# Mutating a minibinder against a Listeria grayi MmcQ/YjbR protein

The target is an MmcQ/YjbR family DNA-binding protein from Listeria grayi.

Target sequence: MCIVIVQHLKLLTLKGDLEMEKDILLLQKINKCLALPGTEEVFPFGAETHVLRLAEKMFALIHRMPTGELYMSLKCDPAKAEILMQEYRSIMPGYHLNKQHWITIVYHDDAATEVEAELEQKLIEASYRLVFYKLTKKKQQAFRLKYGGELFDKSE

Starting binder: ESIEEGIEFARALASLVEQGDLDPEEVSDESIEFFKQLYEALKEVAESISGEEGEELRELAEEFSSELEENLGILERAKAAAAAQ

Predicted complex (target, then binder):
């Protein structure tokens, strides 16, 4: 028997009101991802999970946690992820994702962001590039022709 | 983690994998085990609640466990198919 499960279910049955308030932080992160060429936003099921993809492959997953945190999961090179997690308390292994390939950045609405905007942008772009370079060469070429290749000239 | 988080993530990951937006190996084995444990716990709760006072809780537990069973099946079949290649 799971007392915690029963308690959470009771809370859900009491939850009646839909939040109509705009989530500014969520929209900010979505818009940073959408600024990358050919990015689409999809909602697999439900409005709380935002998926950003290129060429039908996910490079960012953004989710507002019931406890209030905002999670942004990004693909990341394993060696870089290890260093980032040592340097930043708000960076953890990919939430429910392959920890060798993903990190999750944790944000709070009422606290200063540990991951600065410049680093955040670099991490988003790195995730995008990792996903892009895993596409077939044919798909990469088609994508470059349609959306331009400026971002792809920064392979580091 | 909350029940709601678990249900939502299982749904999202299953949909992404089923549509090809996410390769099955990107869903961790730890997460699959978590979803299994959540499913079993919800099923146990649904089976243990009787009487009129618990009807709403029982129905919610049954709804969540049924959804989780479906999505977990999608994830497990996709991971098994990928491993066979």
């Amino acid at each position: 028997m799971c007392i915690v499960i029963v308690q959470h279910l009771k809370l859900l049955t009491l939850k009646g009101d839909l939040e109509m308030e705009k989530d500014i932080l969520l929209l900010q992160k979505i818009n940073k991802c959408l600024a990358l060429p050919g990015t689409e936003e999809v909602f697999p099921f439900g409005a709380e999970t935002h998926v950003l993809r290129l060429a039908e492959k996910m490079f960012a997953l953004i989710h507002r946690m019931p406890t209030g945190e905002l999670y942004m999961s990004l693909k990341c090179d394993p060696a870089k992820a290890e260093i980032l997690m040592q340097e930043y308390r708000s960076i953890m292994p990919g939430y429910h994702l392959n920890k060798q390939h993903w990190i999750t950045i944790v944000y709070h609405d009422d606290a200063a962001t540990e991951v600065e905007a410049e680093l955040e942008q670099k991490l988003i772009e790195a995730s995008y590039r990792l996903v892009f370079y895993k596409l077939t060469k044919k798909k990469q070429q088609a994508f470059r022709l349609k959306y331009g290749g400026e971002l792809f000239d920064k392979s580091e | 983690e909350s029940i709601e988080e678990g249900i939502e993530f299982a749904r999202a990951l299953a949909s992404l994998v089923e549509q090809g937006d996410l390769d099955p190996e990107e869903v961790s084995d730890e997460s699959i085990e978590f979803f299994k444990q959540l499913y079993e716990a919800l099923k146990e709760v649904a089976e243990s609640i009787s009487g009129e006072e618990g009807e709403e809780l029982r129905e919610l537990a049954e709804e969540f466990s049924s959804e989780l069973e479906e999505n977990l099946g999608i994830l497990e079949r996709a991971k098994a198919a990928a491993a066979a290649q």

All structures and effects on binding described here come from computer prediction, with nothing measured at the bench.

## The binder's loop and its surroundings

The first mutant of the binder combines S28A with L57V, and it ranks higher than the start. Ser28, in the loop after helix 1, only grazes the target, whereas Ala28 rests against target His96 and Leu97 and makes a backbone hydrogen bond with His96. In helix 3, Val57 keeps the leucine's contacts with target Leu9 and Lys10. A better-seated loop may explain the gain, though neither mutation is tested alone. Both enter the running best.

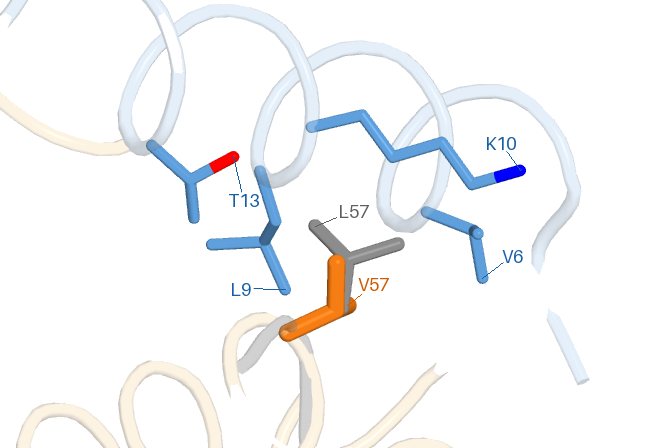
L57V beside target Val6, Leu9, Lys10 and Thr13, with the old side chain gray, the new one orange and target residues blue. Only one of the repeated predictions is pictured each time, with dashes for its possible hydrogen bonds; some don't hold up in repeat predictions, and the text doesn't count them.

With L22W and E25S, computed binding goes down sharply. Binder Leu22 normally lies against target Met58, while Glu25 forms a salt bridge with target Lys134 and a backbone hydrogen bond to Asn98. The mutant has no reliable docking, so crowding by tryptophan and loss of the charge are only possible causes. It is discarded.

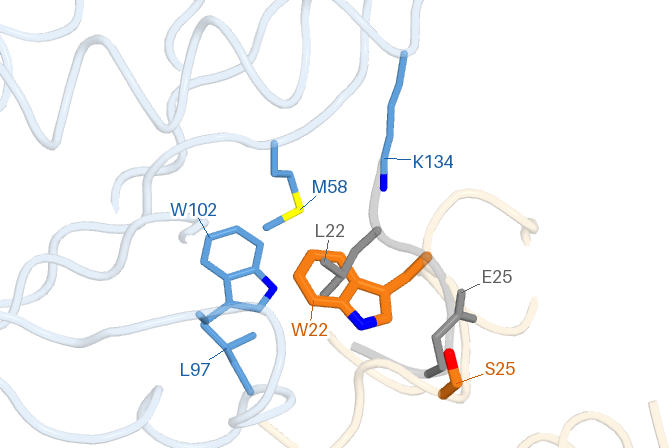
L22W and E25S near target Met58, Leu97, Trp102 and Lys134.

E1W plus E26M ranks far lower than the running best, and its placement on the target is uncertain. Binder Glu1 had a hydrogen bond to target Tyr95. Glu26 did much more, pairing with target Lys75 and Lys134 and hydrogen bonding to His101, Trp102 and the Asn98 backbone. Methionine cannot stand in for a carboxylate, making it the likelier culprit. Neither mutation stays.

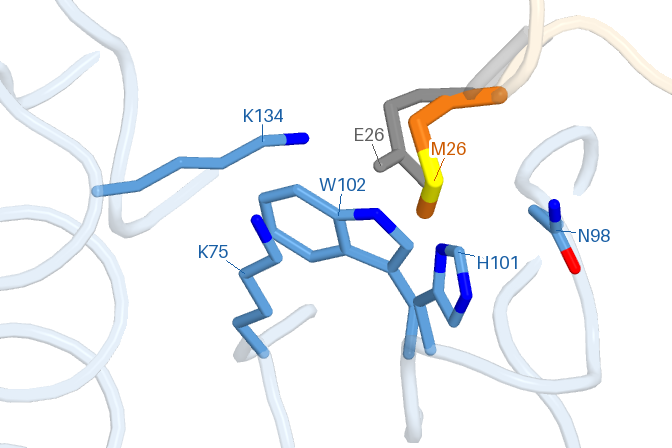
E26M, overlaid on the earlier design's pose, with target Lys75, Asn98, His101, Trp102 and Lys134.

## Helix 1 and the helices beside it

Next come E5Q and D21N, and the modelled interface deteriorates badly. In helix 1, Gln5 touches target Met65 and Pro66 just as glutamate did. In the loop, Asn21 keeps only a hydrogen bond to target Arg53, giving up the aspartate's salt bridge there, its contact with Glu56 and its backbone bond to Met58. That points to the lost charge at 21, and the pair is dropped.

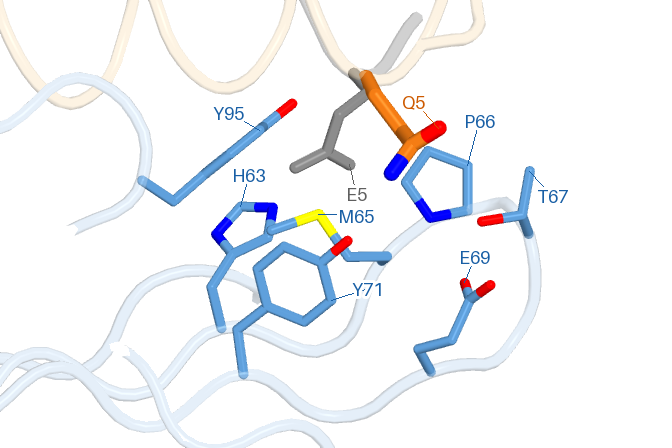
E5Q among target His63, Met65, Pro66, Thr67, Glu69, Tyr71 and Tyr95.

The combination of A12N and E56A is predicted to be harmful. Binder Ala12 sits against target Thr49; asparagine hydrogen bonds to it and also reaches Pro44 and Phe45. Ala56 loses the glutamate's faint contact with target Thr13. Elsewhere, binder Ile3 leaves target Leu9 and binder Glu8 no longer packs against target His63, so the extra contacts may come at the cost of helix 1's fit. The running best stands.

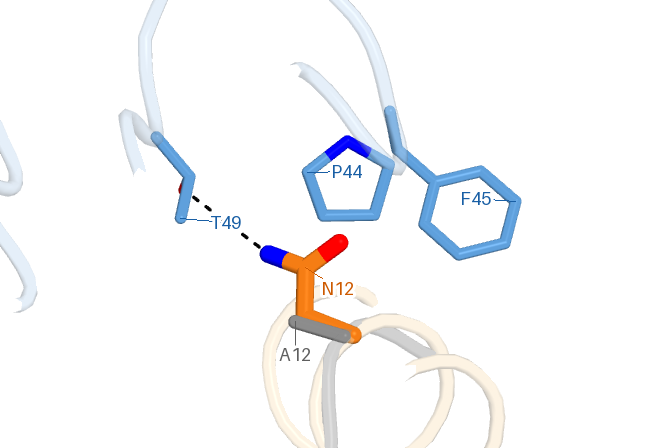
A12N next to target Pro44, Phe45 and Thr49.

L42Q with F64M leaves computed binding about level. From helices 2 and 3, binder Leu42 covers target Leu9, and Phe64 covers Leu9 and Leu12. Their replacements just brush target Ile5 and Leu9, respectively. This hydrophobic patch seems to tolerate thinner packing, but the mutant is not adopted.

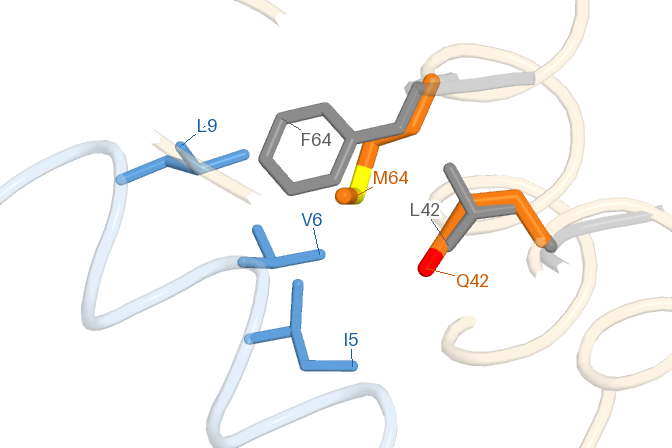
F64M and L42Q near target Ile5, Val6 and Leu9, with the old binder overlaid on the new pose.

I3F and A28G together are predicted to be harmless, without displacing the running best. Binder Phe3 keeps the isoleucine's contacts with target Ile5, His8 and Leu9 and adds Leu12. Gly28 loses the packing against target His96 and Leu97 but retains the backbone bond. Either that bond matters more than the methyl group, or the two changes offset each other.

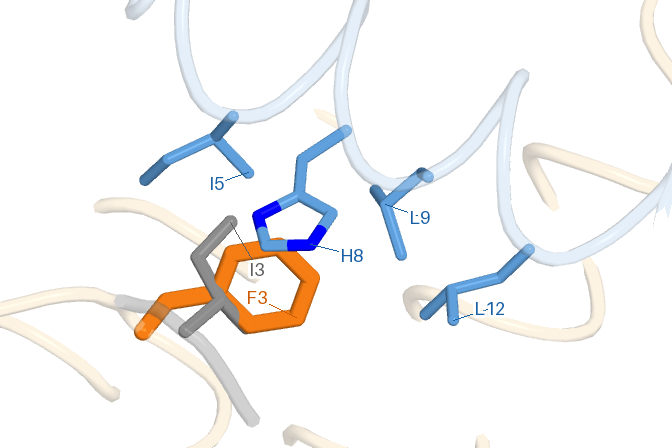
I3F against target Ile5, His8, Leu9 and Leu12.

## Charged loop contacts and the target's N-terminal helix

For E26Q with V57Q, computed binding drops steeply and no dependable pose emerges. Glutamine has the shape of binder Glu26 but lacks the charge that pairs with target Lys75 and Lys134. Gln57 also puts a polar group where valine met target Leu9 and Lys10. Either could hurt, although this second setback at 26 suggests the acid matters. Both are rejected.

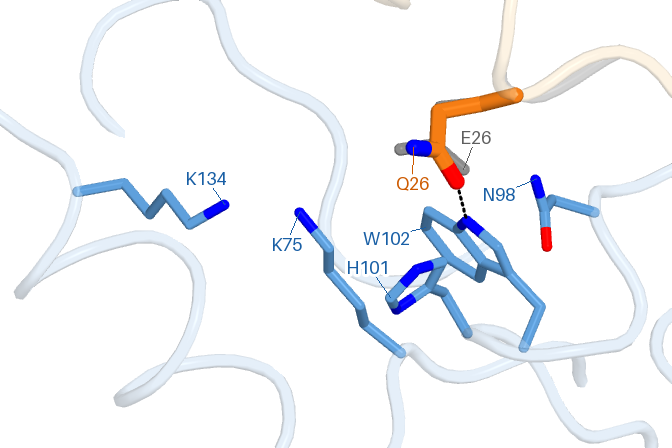
E26Q with target Lys75, Asn98, His101, Trp102 and Lys134.

The E1L, L60Y mutant ranks about the same as the running best and is set aside. Binder Leu1 gives up the hydrogen bond to target Tyr95, and Tyr60 loses the leucine's packing on target Leu9 and Leu12. Neither finds a stable new partner, so these contacts look dispensable.

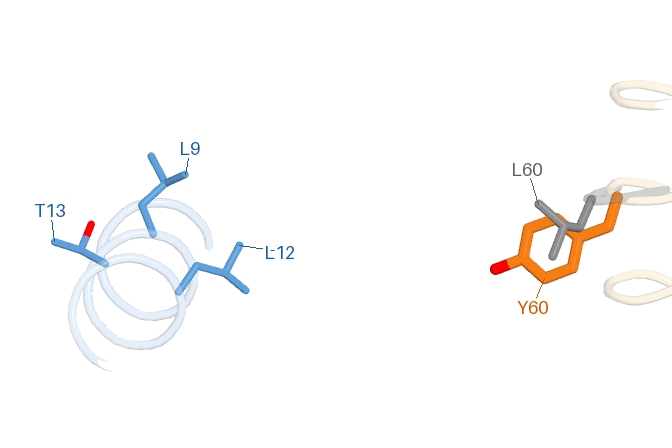
L60Y near target Leu9, Leu12 and Thr13.

Pairing L22F with V45A makes the modelled interface deteriorate severely, leaving no trustworthy pose. Again an aromatic ring replaces the binder leucine that lies on target Met58, while alanine shortens a helix 2 side chain that covered target Ile5 and Val6. The recurrence makes position 22 the stronger suspect, and neither mutation is retained.

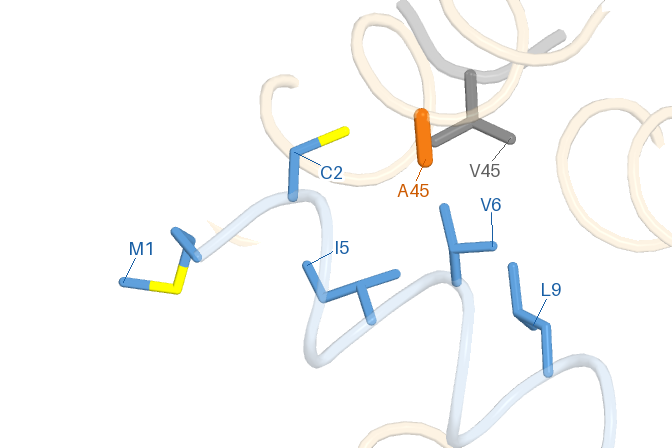
V45A facing target Met1, Cys2, Ile5, Val6 and Leu9.

## Along helix 1 and back to the loop

E5V and A41E are predicted to be helpful as a pair. Binder Val5 keeps the contacts with target Met65 and Pro66 and adds Tyr95, plausibly a better match than an acid for this largely nonpolar surface. In helix 2, Glu41 is long enough to lie against target Ile5, which alanine hardly reached. Binder Glu8 also switches its hydrogen bond from target Thr49 to His63. The credit cannot be divided, and both mutations join the running best.

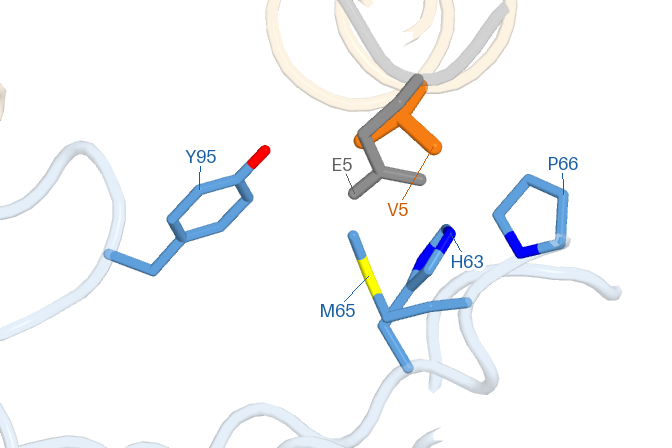
E5V beside target His63, Met65, Pro66 and Tyr95.

R11D with A12H ranks much lower and is abandoned. The short Asp11 loses the contact that binder Arg11 made with target Phe45. His12 reaches Phe45 and hydrogen bonds to target Thr49, but binder Glu8 lets go of target His63. As with asparagine, new contacts at 12 accompany a loss nearby, perhaps because helix 1 shifts.

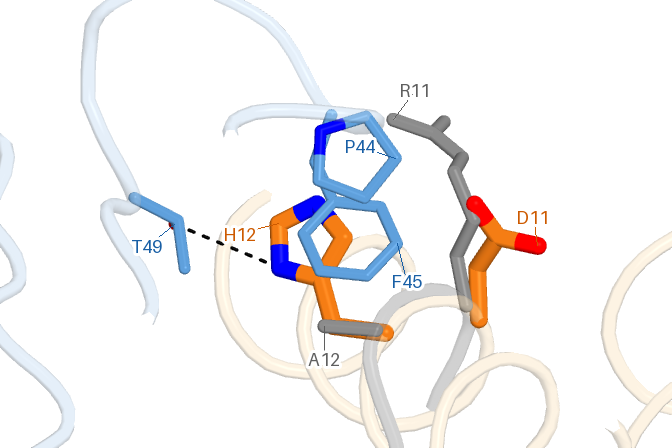
A12H and R11D by target Pro44, Phe45 and Thr49.

L22E plus A28V is predicted to be very harmful, and the binder's position becomes uncertain. Glu22 brings charge to the nonpolar contact with target Met58, and Val28 adds a branched side chain where alanine sat close to target His96 and Leu97. Either might unseat the loop, so the running best keeps both residues.

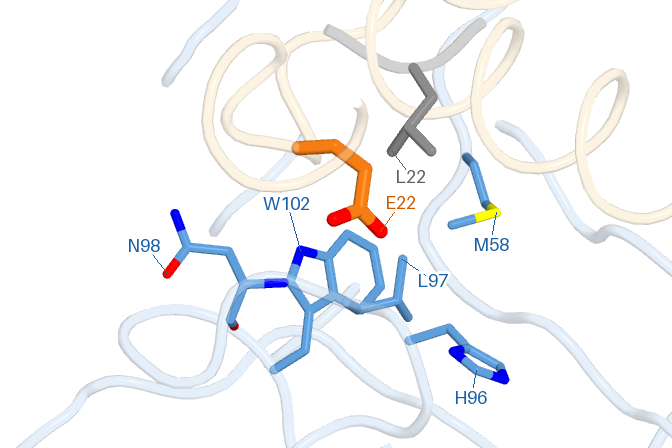
L22E, superimposed on the earlier design's pose, with target Met58, His96, Leu97, Asn98 and Trp102.

Computed binding goes far down with E8K and D23M. Binder Lys8 turns a like-charge encounter with target Glu48 into a salt bridge, though it loses the contacts with His63. Met23 forfeits the aspartate's salt bridges to target Lys57 and Lys134. Binder Glu25 and Glu26 also lose their holds on target Lys134 and His101, respectively. The weakened loop probably outweighs the new pairing, and the mutant is dropped.

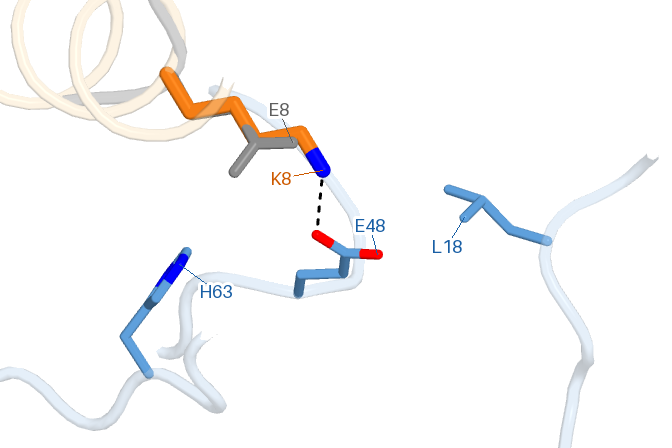
E8K near target Leu18, Glu48 and His63.

With D21E and E44Q, the ranking hardly moves. Unlike asparagine, binder Glu21 preserves the salt bridge to target Arg53 and the backbone bond to Met58, suggesting that charge matters more than length here. Gln44 settles against target Met1, while binder Asp23 loses its bridge to target Lys57. The running best is unchanged.

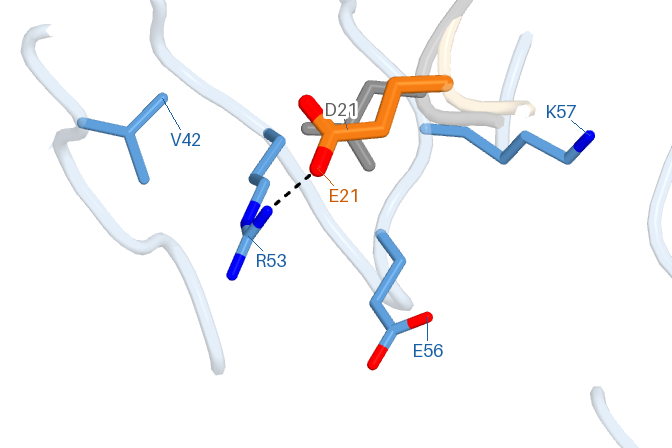
D21E with target Val42, Arg53, Glu56 and Lys57.

## Helix 2 and the face of helix 1

F35T with V45M is predicted to be neutral and is not carried forward. Binder Thr35 loses the phenylalanine's contact with target His96, and Met45 lies on target Ile5 instead of Val6. Helix 1 may compensate, since binder Ile7 and Glu8 now reach target Leu12, and Glu8 pairs with target Lys15.

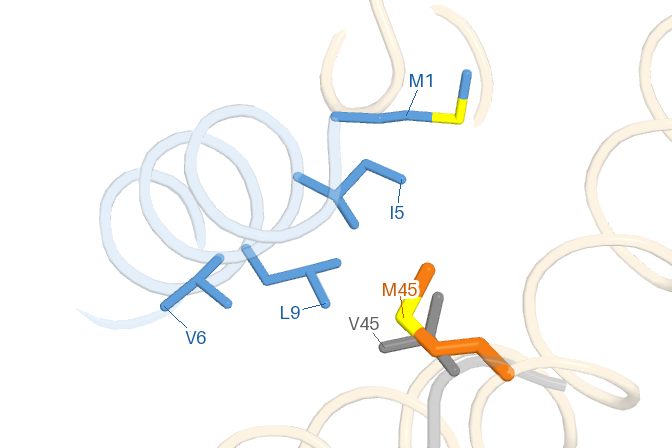
V45M among target Met1, Ile5, Val6 and Leu9.

The modelled interface improves with E4D and F35W. Binder Glu4 by now only skims the target, whereas Asp4 rests against target Leu12. Trp35 keeps the contact with target His96 using a broader ring, and binder Leu13 newly meets target His96 and Leu97. Fuller packing around that histidine is a plausible explanation, though the mutations are not separated. Both pass into the running best.

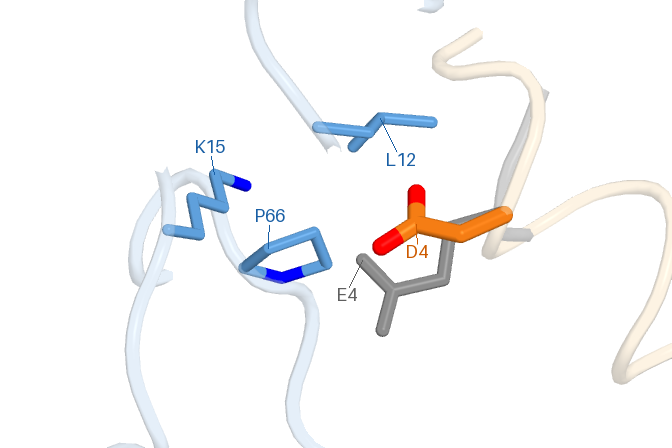
E4D near target Leu12, Lys15 and Pro66.

A12S with S31Q sends computed binding down a long way. Binder Ser12 adds target Pro44 to the Thr49 contact, and Gln31 keeps the serine's hydrogen bond and packing with target His96. These local contacts do not explain the drop. Farther off, binder Leu13, Glu25 and Glu41 lose their contacts with target His96, Lys134 and Ile5, respectively, hinting at a wider shift. The mutant is rejected.

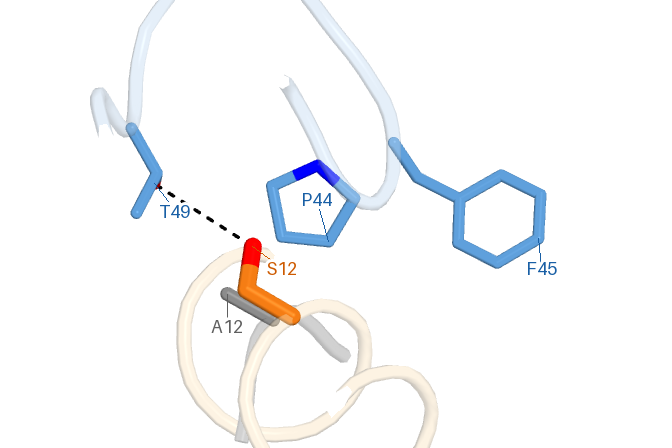
A12S beside target Pro44, Phe45 and Thr49.

## What this target wants from a binder

The best design overall carries E4D, E5V, S28A, F35W, A41E and L57V. It ranks far higher than the start, and its interface is predicted with confidence.

Final binder: ESIDVGIEFARALASLVEQGDLDPEEVADESIEFWKQLYEELKEVAESISGEEGEEVRELAEEFSSELEENLGILERAKAAAAAQ

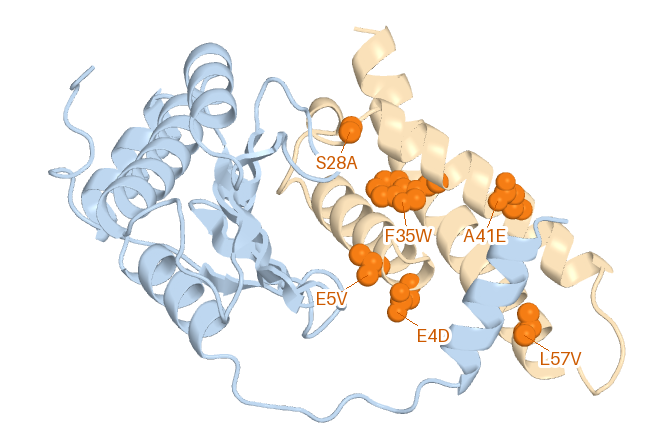
The whole final complex, with the target pale blue, the binder pale orange and side chains that differ from the start as orange spheres.

Above all, the predictions favor an acidic binder loop: Asp or Glu at 21 for target Arg53, Asp23 for Lys57 and Lys134, Glu25 for Lys134, and Glu26 for Lys75, His101 and Trp102. Within the loop they favor Leu22 against target Met58 and a small residue at 28 whose backbone bonds to His96.

On helix 1, they favor Val5 by target Pro66 and Ala12 against Thr49. Binder Phe9 and Leu16, never varied, supply further hydrophobic packing. Trp35 by target His96, Asp4 by Leu12, and Glu41 and Val57 along the target's N-terminal helix all belong to higher-ranking pairs. Binder positions 3, 42, 60 and 64, facing that same helix, appear more forgiving.

The changes to avoid, according to the predictions, are neutralizing the loop's acids, putting an aromatic or acidic residue at 22, and putting a polar one at 12, even a small one. Since every mutant carries two mutations, these preferences remain inferences, firmest where several mutants agree.